A tryptophan in the C-terminal loop of the target, an MIP18 family-like domain-containing protein from the Asgard group, is the most distinctive residue of the site considered here. The site also includes a terminal leucine, a hydrophobic stretch and several charged side chains, and the binder is a nanobody. Every structure and every change in binding described below is a computational prediction, not a measurement.

Target sequence: MTPEISLSKENVEKAIKEVMHPEITMSLVDLGIATVKEVNNNKVLFEIAIPFPQVPELIINIFKRDLTAAVKKDFPVATIDFTLRIMTEEEQQRFLKSEQENWKGL

Starting nanobody: QVQLQESGGGLVQAGGSLRLSCAASGNIGNILAMGWYRQAPGKERELVAGINMWGSANYADSVKGRFTISRDNAKNTVYLQMNSLKPEDTAVYYCAVLSDNGGDVPLREAYWGQGTQVTVSS

The two are predicted to dock like this:
């Protein structure tokens, strides 16, 4: 692979733009779940915001796997790390509305 | 091999009730959403109700207030309680299950039941 394109916040954001929630027909970015916090050298730090603490760990691990796969498709040597937080009340209400409005087809 | 076993369909008078069940078994992976679709003669298949793995549910507008979806994760089973049935609810009802492979390469697949006939007479 020719790495003429360097790892940058913009290129990481582009790479994950279409990473979809496993159940909701919206991207993790549009749902407010995934944010690129920092990109330095070959390291990417994501923040994952979840709407409440009861979100199953299986779902969080799917977010991490899917974000990692999307970045590594274009940047296979990238090191990817994650931080986790709970959404603010305003973010949670926005997420719940989006979930109600966006059914995922089977 | 994955299997979806549906039950509970049949013939019922308008205003009556039915309860559909669908049990998922086999090497189905990590079960995410489960749900019910239906297809009436001459119409396209439509989502009736879906439920995610922590119990949040969505319903088609035409069934809100009359149908209730639920799931038992220990049994990998999804239910549809159908109350106040109308002739317009007549259709073949399909169980659907969304799974995730759990591997390093993301792969999600939908599995479908064979369908169960629900007929609501006037």
């Amino acid at each position: 692979m020719t790495p003429e394109i360097s790892l940058s916040k913009e290129n990481v954001e582009k790479a994950i733009k279409e990473v979809m929630h496993p159940e909701i027909t919206m991207s993790l970015v549009d749902l407010g779940i995934a944010t690129v916090k920092e990109v330095n050298n070959n390291k990417v730090l994501f923040e994952i915001a979840i709407p409440f603490p009861q979100v199953p760990e299986l779902i969080i691990n799917i977010f991490k796997r899917d974000l990692t796969a999307a970045v590594k498709k274009d940047f296979p040597v990238a090191t990817i790390d994650f931080t986790l937080r709970i959404m603010t009340e305003e973010e949670q209400q926005r997420f719940l509305k989006s979930e109600q409005e966006n059914w995922k087809g089977l | 091999q994955v299997q979806l076993q549906e039950s509970g369909g049949g013939l019922v008078q308008a205003g009556g009730s039915l309860r559909l069940s669908c049990a998922a078994s086999g090497n189905i992976g990590n079960i995410l959403a489960m749900g019910w679709y239906r297809q009436a003669p001459g119409k396209e298949r439509e989502l009736v109700a879906g439920i995610n793995m922590w119990g949040s549910a969505n319903y088609a507008d035409s069934v809100k207030g009359r149908f209730t979806i639920s799931r038992d994760n220990a049994k990998n089973t999804v239910y549809l309680q159908m109350n106040s049935l109308k002739p317009e609810d007549t259709a073949v009802y399909y169980c659907a299950v969304l799974s995730d492979n759990g591997g390093d390469v993301p792969l999600r697949e939908a599995y479908w039941g064979q369908g169960t006939q629900v007929t609501v007479s006037s």

Residues are numbered sequentially along each chain, not by an antibody scheme. Initially, CDR1 meets target E23 and L58, and CDR2 covers target F52, P56 and I59 and reaches E99 and W103. CDR3 forms salt bridges with target R65 and D66 and, together with the framework, packs around target L106. Each round is compared with the working design, the best one so far.

Round 1 introduces A57->G/L98->I, and predicted binding is much weaker. In CDR3, L98 rests against target L106, while A57 in CDR2 has no stable partner. The variant cannot be placed reliably, so contacts do not show whether branching at position 98 or flexibility at 57 is responsible. The starting design stays.

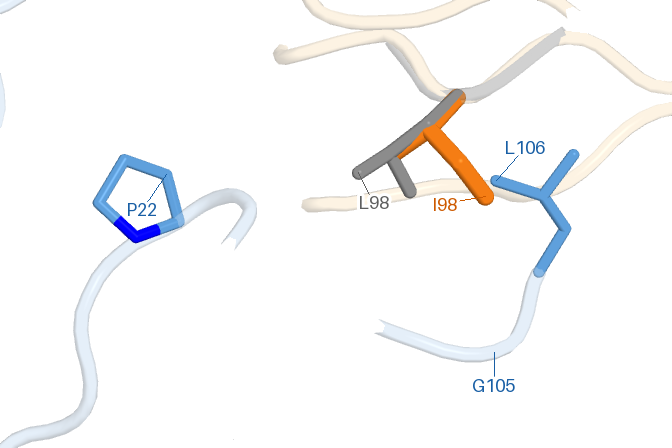
L98->I overlaid on the earlier pose near target P22, G105 and L106, with the old side chain gray, the new one orange and target residues blue. In every panel, a dashed line is a polar contact in that particular model; the text goes by what most predictions agree on, which may be fewer bonds.

With M53->L/N58->F in round 2, predicted binding is improved, and this becomes the working design. Both mutations lie in CDR2. Where N58 meets only target W103, the phenyl ring spreads across E99, Q100 and W103, and neighbouring binder A57 gains a backbone hydrogen bond to target Q100. L53 keeps target P56 and L58 but gives up I59. The broader packing plausibly outweighs some lost CDR1 contact with target E23, although the two mutations cannot be separated.

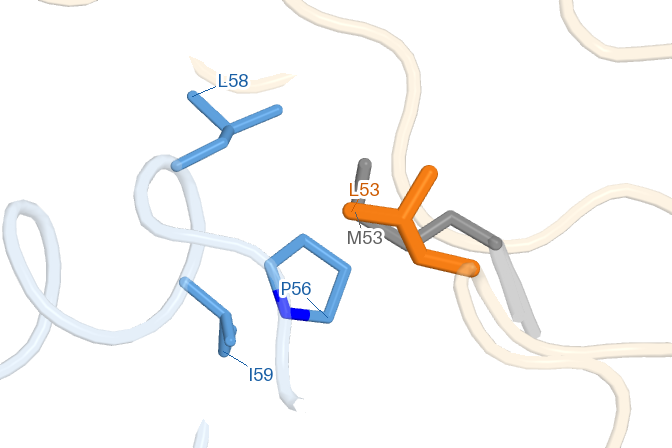
M53->L beside target P56, L58 and I59.

Round 3 tries L53->I/R108->K, a predicted loss that is discarded. Isoleucine retains target P56 but no longer reaches L58. In CDR3, lysine loses the salt bridge that arginine makes with target D66, yet stays near the positive target R65, perhaps leaving that repulsion uncompensated.

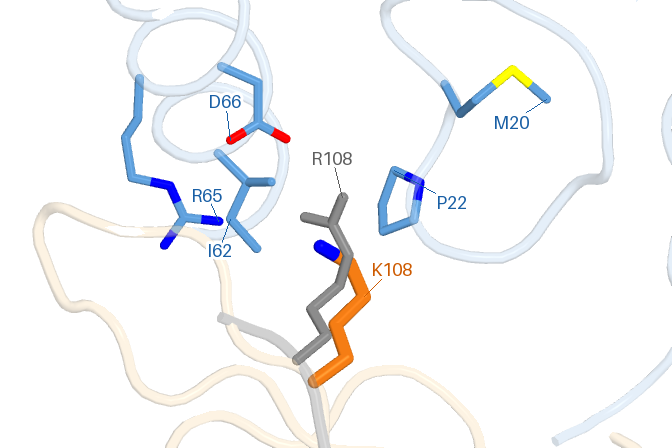
R108->K among target P22, R65 and D66.

In round 4, L32->R/G102->I is predicted to impair binding severely and is dropped. L32 in CDR1 sits against the nonpolar target P22, L58 and I62, while G102 in CDR3 only grazes target R65. No dependable complex emerges, but a charge in that hydrophobic patch or the loss of glycine's backbone freedom could each be costly.

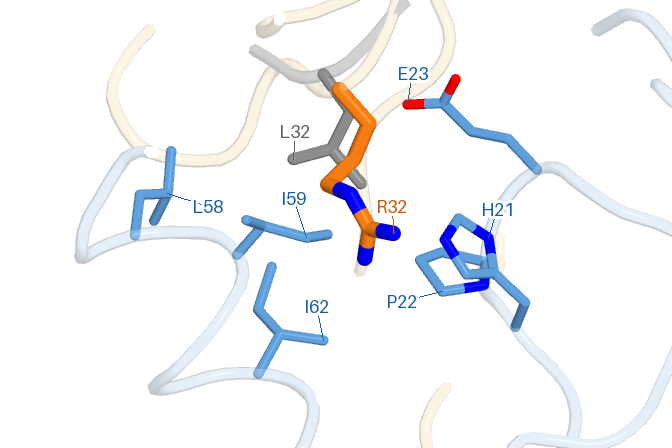
L32->R overlaid on the earlier pose near target P22, L58 and I62.

Round 5 combines S56->G/P106->S/R108->K; predicted binding is reduced, and the working design stands. Glycine removes the CDR2 hydroxyl that bonds to target E99. In CDR3, serine trades proline's packing on target R65, D66 and A69 for a hydrogen bond to R65, and lysine again fails to pair with target D66. The new bond apparently does not repay these losses.

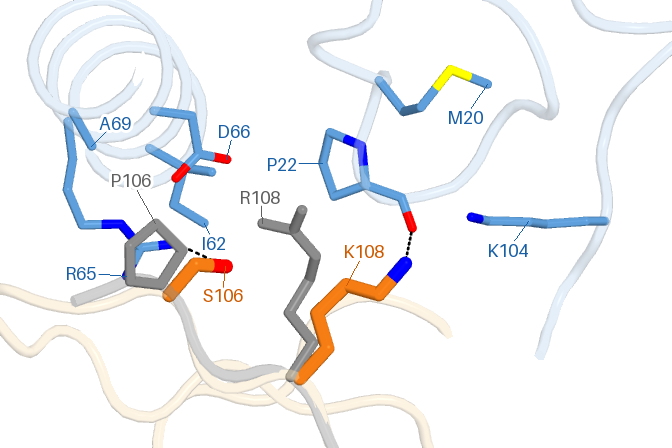
R108->K and P106->S with target P22, R65, D66 and A69.

W54->V/A96->W/L98->D, in round 6, brings a large predicted loss and is rejected. W54 in CDR2 covers target V55, P56, I59 and F95, while A96 and L98 in CDR3 flank target L106. The variant's placement is uncertain. Valine may be too small for the first patch, and a bulky ring and a carboxylate may be poor neighbours for the target leucine.

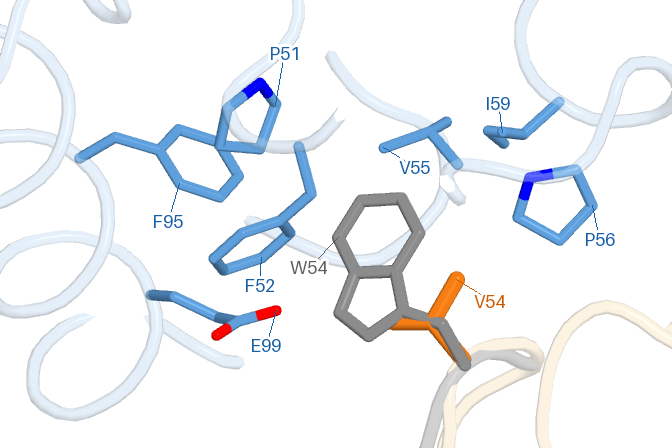
W54->V overlaid on the earlier pose among target V55, P56, I59 and F95.

Round 7 makes the single mutation A110->T, and predicted binding is stronger. Alanine at this CDR3 position scarcely reaches target L106, whereas the larger threonine packs against it, a likely source of the gain. Binder W54 also acquires a hydrogen bond to target E99, although packing on target E23 and A69 slips. T110 is carried forward.

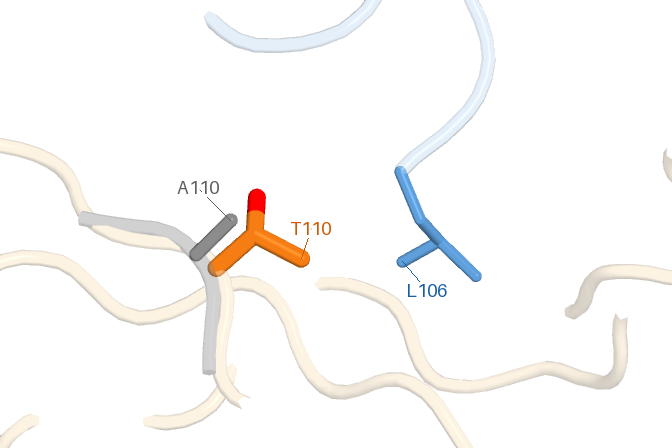
A110->T next to target L106.

After A33->S/W54->Y in round 8, predicted binding is weaker, so the pair is set aside. Serine in CDR1 keeps alanine's contact with target L106 and adds hydrogen bonds to target E23 and W103. Tyrosine bonds to target H21 in place of tryptophan's partner E99, and leaves target P56 for H21, V55 and F95. Binder L32 loses target I62, but with so much gained, the contacts do not readily explain the result.

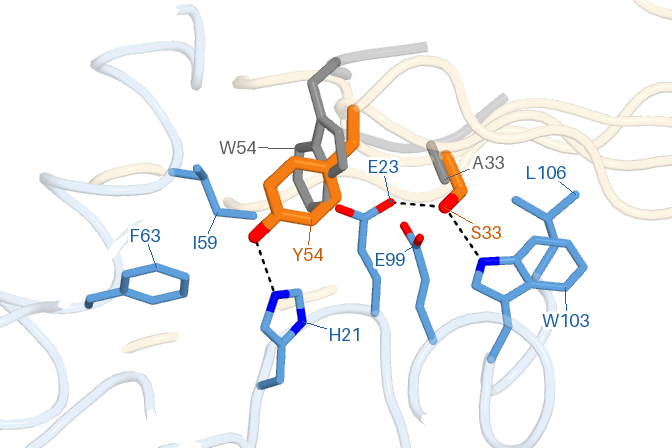
W54->Y and A33->S with target H21, E23, E99 and W103.

Round 9 tests N52->D alone, and predicted binding is sharply reduced. The CDR2 amide hydrogen-bonds to target E99; the carboxylate loses that bond and sits close to both target E23 and E99. In this setting, repulsion probably unsettles the nearby loops, as binder N30 and L53 both let go of target L58. The working design keeps N52.

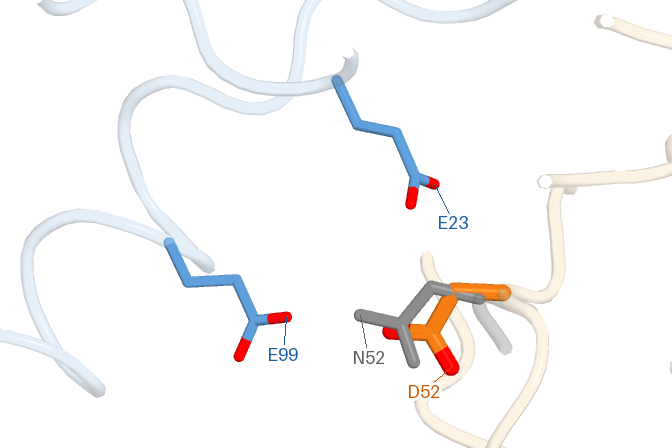
N52->D near target E23 and E99.

In round 10, M34->F/G35->I/F58->M gives a large predicted loss and is not retained. Methionine touches the same target residues as F58. In CDR1, where both original residues only brush target L106, F34 finds no lasting contact and I35 packs against that leucine. Binder N52 and W54 lose their hydrogen bonds to target E99, suggesting that added bulk may shift the interface.

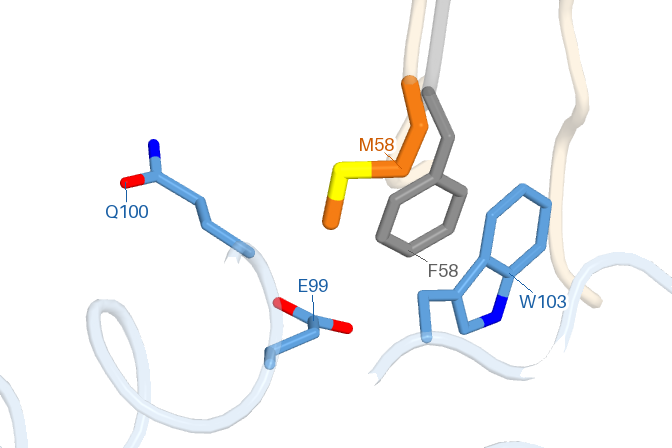
F58->M against target E99, Q100 and W103.

Round 11 brings A33->S/A57->T/R108->T, which is predicted to improve binding and becomes the working design. S33 exchanges packing on target L106 for a hydrogen bond to target E23, and T57 preserves the backbone bond to target Q100. T108 gives up the salt bridge with target D66 but, unlike lysine, also removes the positive charge beside target R65. That relief and the new hydrogen bond may both contribute.

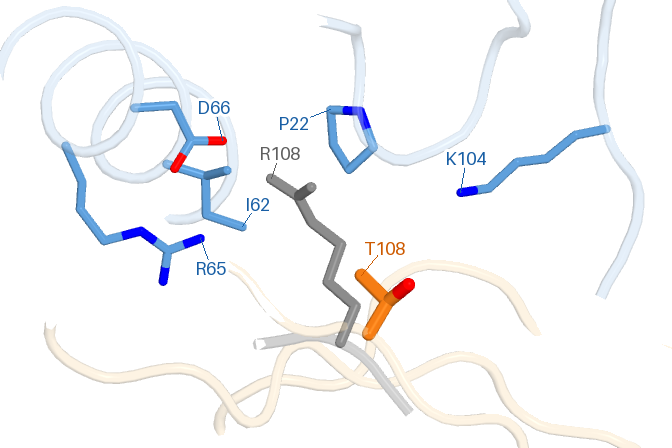
R108->T with target P22, R65, D66 and K104.

With S33->L/G35->Y/D100->Q in round 12, predicted binding is far weaker, and none is kept. The mutations remove the hydroxyl that bonds to target E23, put a large ring where glycine skirts target L106, and neutralize the CDR3 partner of target R65. Any of these might matter, and no reliable pose is available to distinguish them.

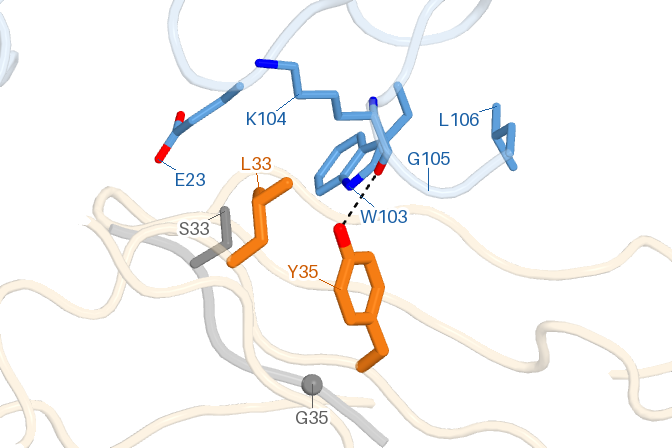
S33->L and G35->Y near target E23, W103 and L106.

Round 13 changes only F58->Y, and predicted binding is reduced. Tyrosine holds target W103 but loses E99 and Q100, and framework L47 also parts from target W103. The added hydroxyl seems to keep the ring from lying along the target helix, so F58 stays.

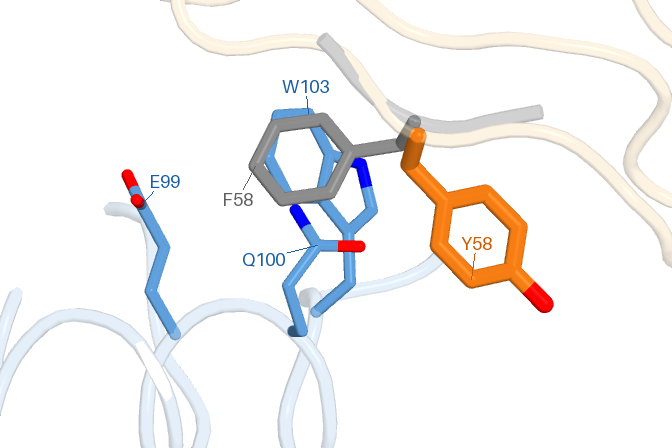
F58->Y beside target E99, Q100 and W103.

G29->S/N52->D/W54->Y, in round 14, yields a predicted gain and is adopted. Position 29 in CDR1 remains at the fringe of target L58. Y54 leaves target P56 and I59, keeps F52 and F95, adds P51 and V55, and hydrogen-bonds to target H21. Binder S33 gains a backbone bond to target E23 and a hydrogen bond to target W103. D52 again replaces a bond to target E99 with proximity to like charges.

Both D52 and Y54 appear in earlier predicted losses, so their effects evidently depend on context. The polar network of S33 and Y54 may accommodate the aspartate, but much of it is also present in round 8, and the contacts do not fully account for the reversal.

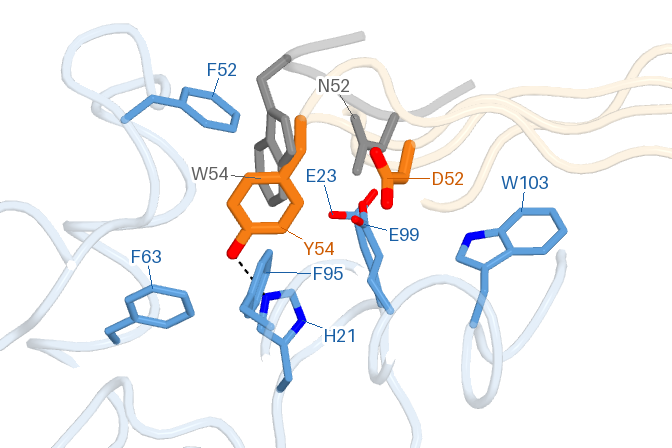
W54->Y and N52->D among target H21, E23, F52, F95 and E99.

Round 15 introduces G50->L, which is predicted to impair binding greatly and is discarded. Glycine in CDR2 hardly meets target W103, whereas leucine packs on both W103 and L106. Binder S33, however, loses its hold on target W103, and binder L98 leaves target K104. The glycine probably supplies room that the target's tail needs.

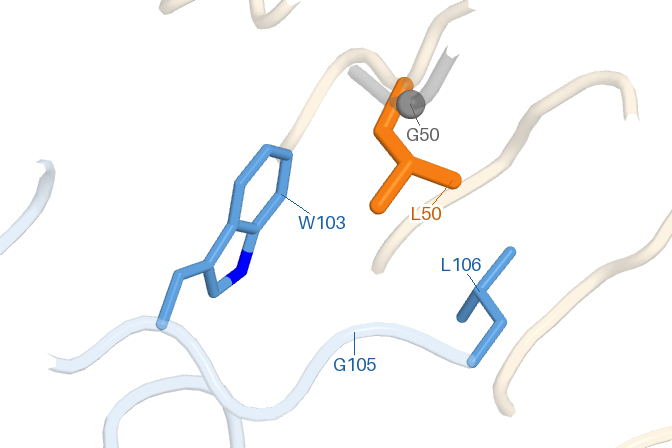
G50->L against target W103, G105 and L106.

In round 16, S33->P/G50->A/L98->I leaves predicted binding much weaker, and the working design is unchanged. Proline packs on target E23 and L106 but has neither serine's hydroxyl nor its backbone NH, and the bonds to target E23 and W103 vanish. A50 now presses on target W103, G105 and L106, and I98 moves from target E23 and K104 to L106. Framework Y37 loses its bond to the backbone of target L106, again consistent with a displaced tail.

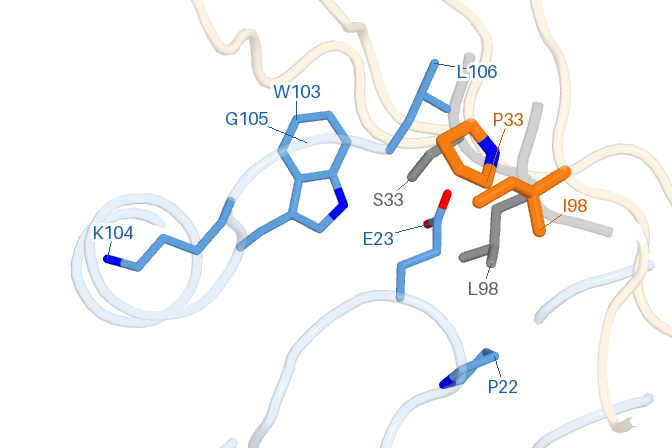
S33->P and L98->I with target E23, W103, K104 and L106.

The design from round 14 is the best overall, with a confidently modelled interface and much stronger predicted binding than the starting nanobody. It carries G29->S/A33->S/N52->D/M53->L/W54->Y/A57->T/N58->F/R108->T/A110->T.

Final sequence: QVQLQESGGGLVQAGGSLRLSCAASGNISNILSMGWYRQAPGKERELVAGIDLYGSTFYADSVKGRFTISRDNAKNTVYLQMNSLKPEDTAVYYCAVLSDNGGDVPLTETYWGQGTQVTVSS

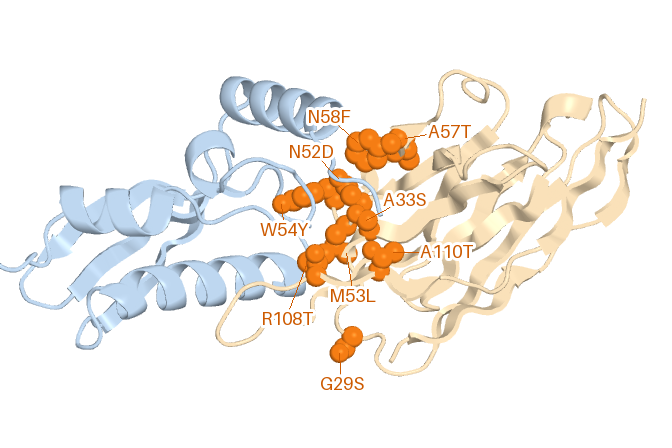
The final complex, with the target pale blue, the binder pale orange and side chains that differ from the start as orange spheres.

Against this target, the predictions favor hydrophobic side chains at binder positions 32 and 53 for the patch around target L58, an aromatic ring at binder 54 beside target F52 and F95, and phenylalanine over tyrosine at binder 58 along target E99, Q100 and W103. Small hydroxyl-bearing residues complete the fit: S33 links target E23 and W103, S56 bonds to target E99, and T110 packs on target L106. The favored design keeps D100 paired with target R65 and has neutral threonine at position 108, where both lysine variants fare worse. Many of these preferences rest on combined mutations, and aspartate at binder 52 is favored only in company. Above all, the predictions argue against charged residues on the hydrophobic contacts and against enlarging binder G35 or G50, which appear to leave space for the target's W103 and terminal leucine.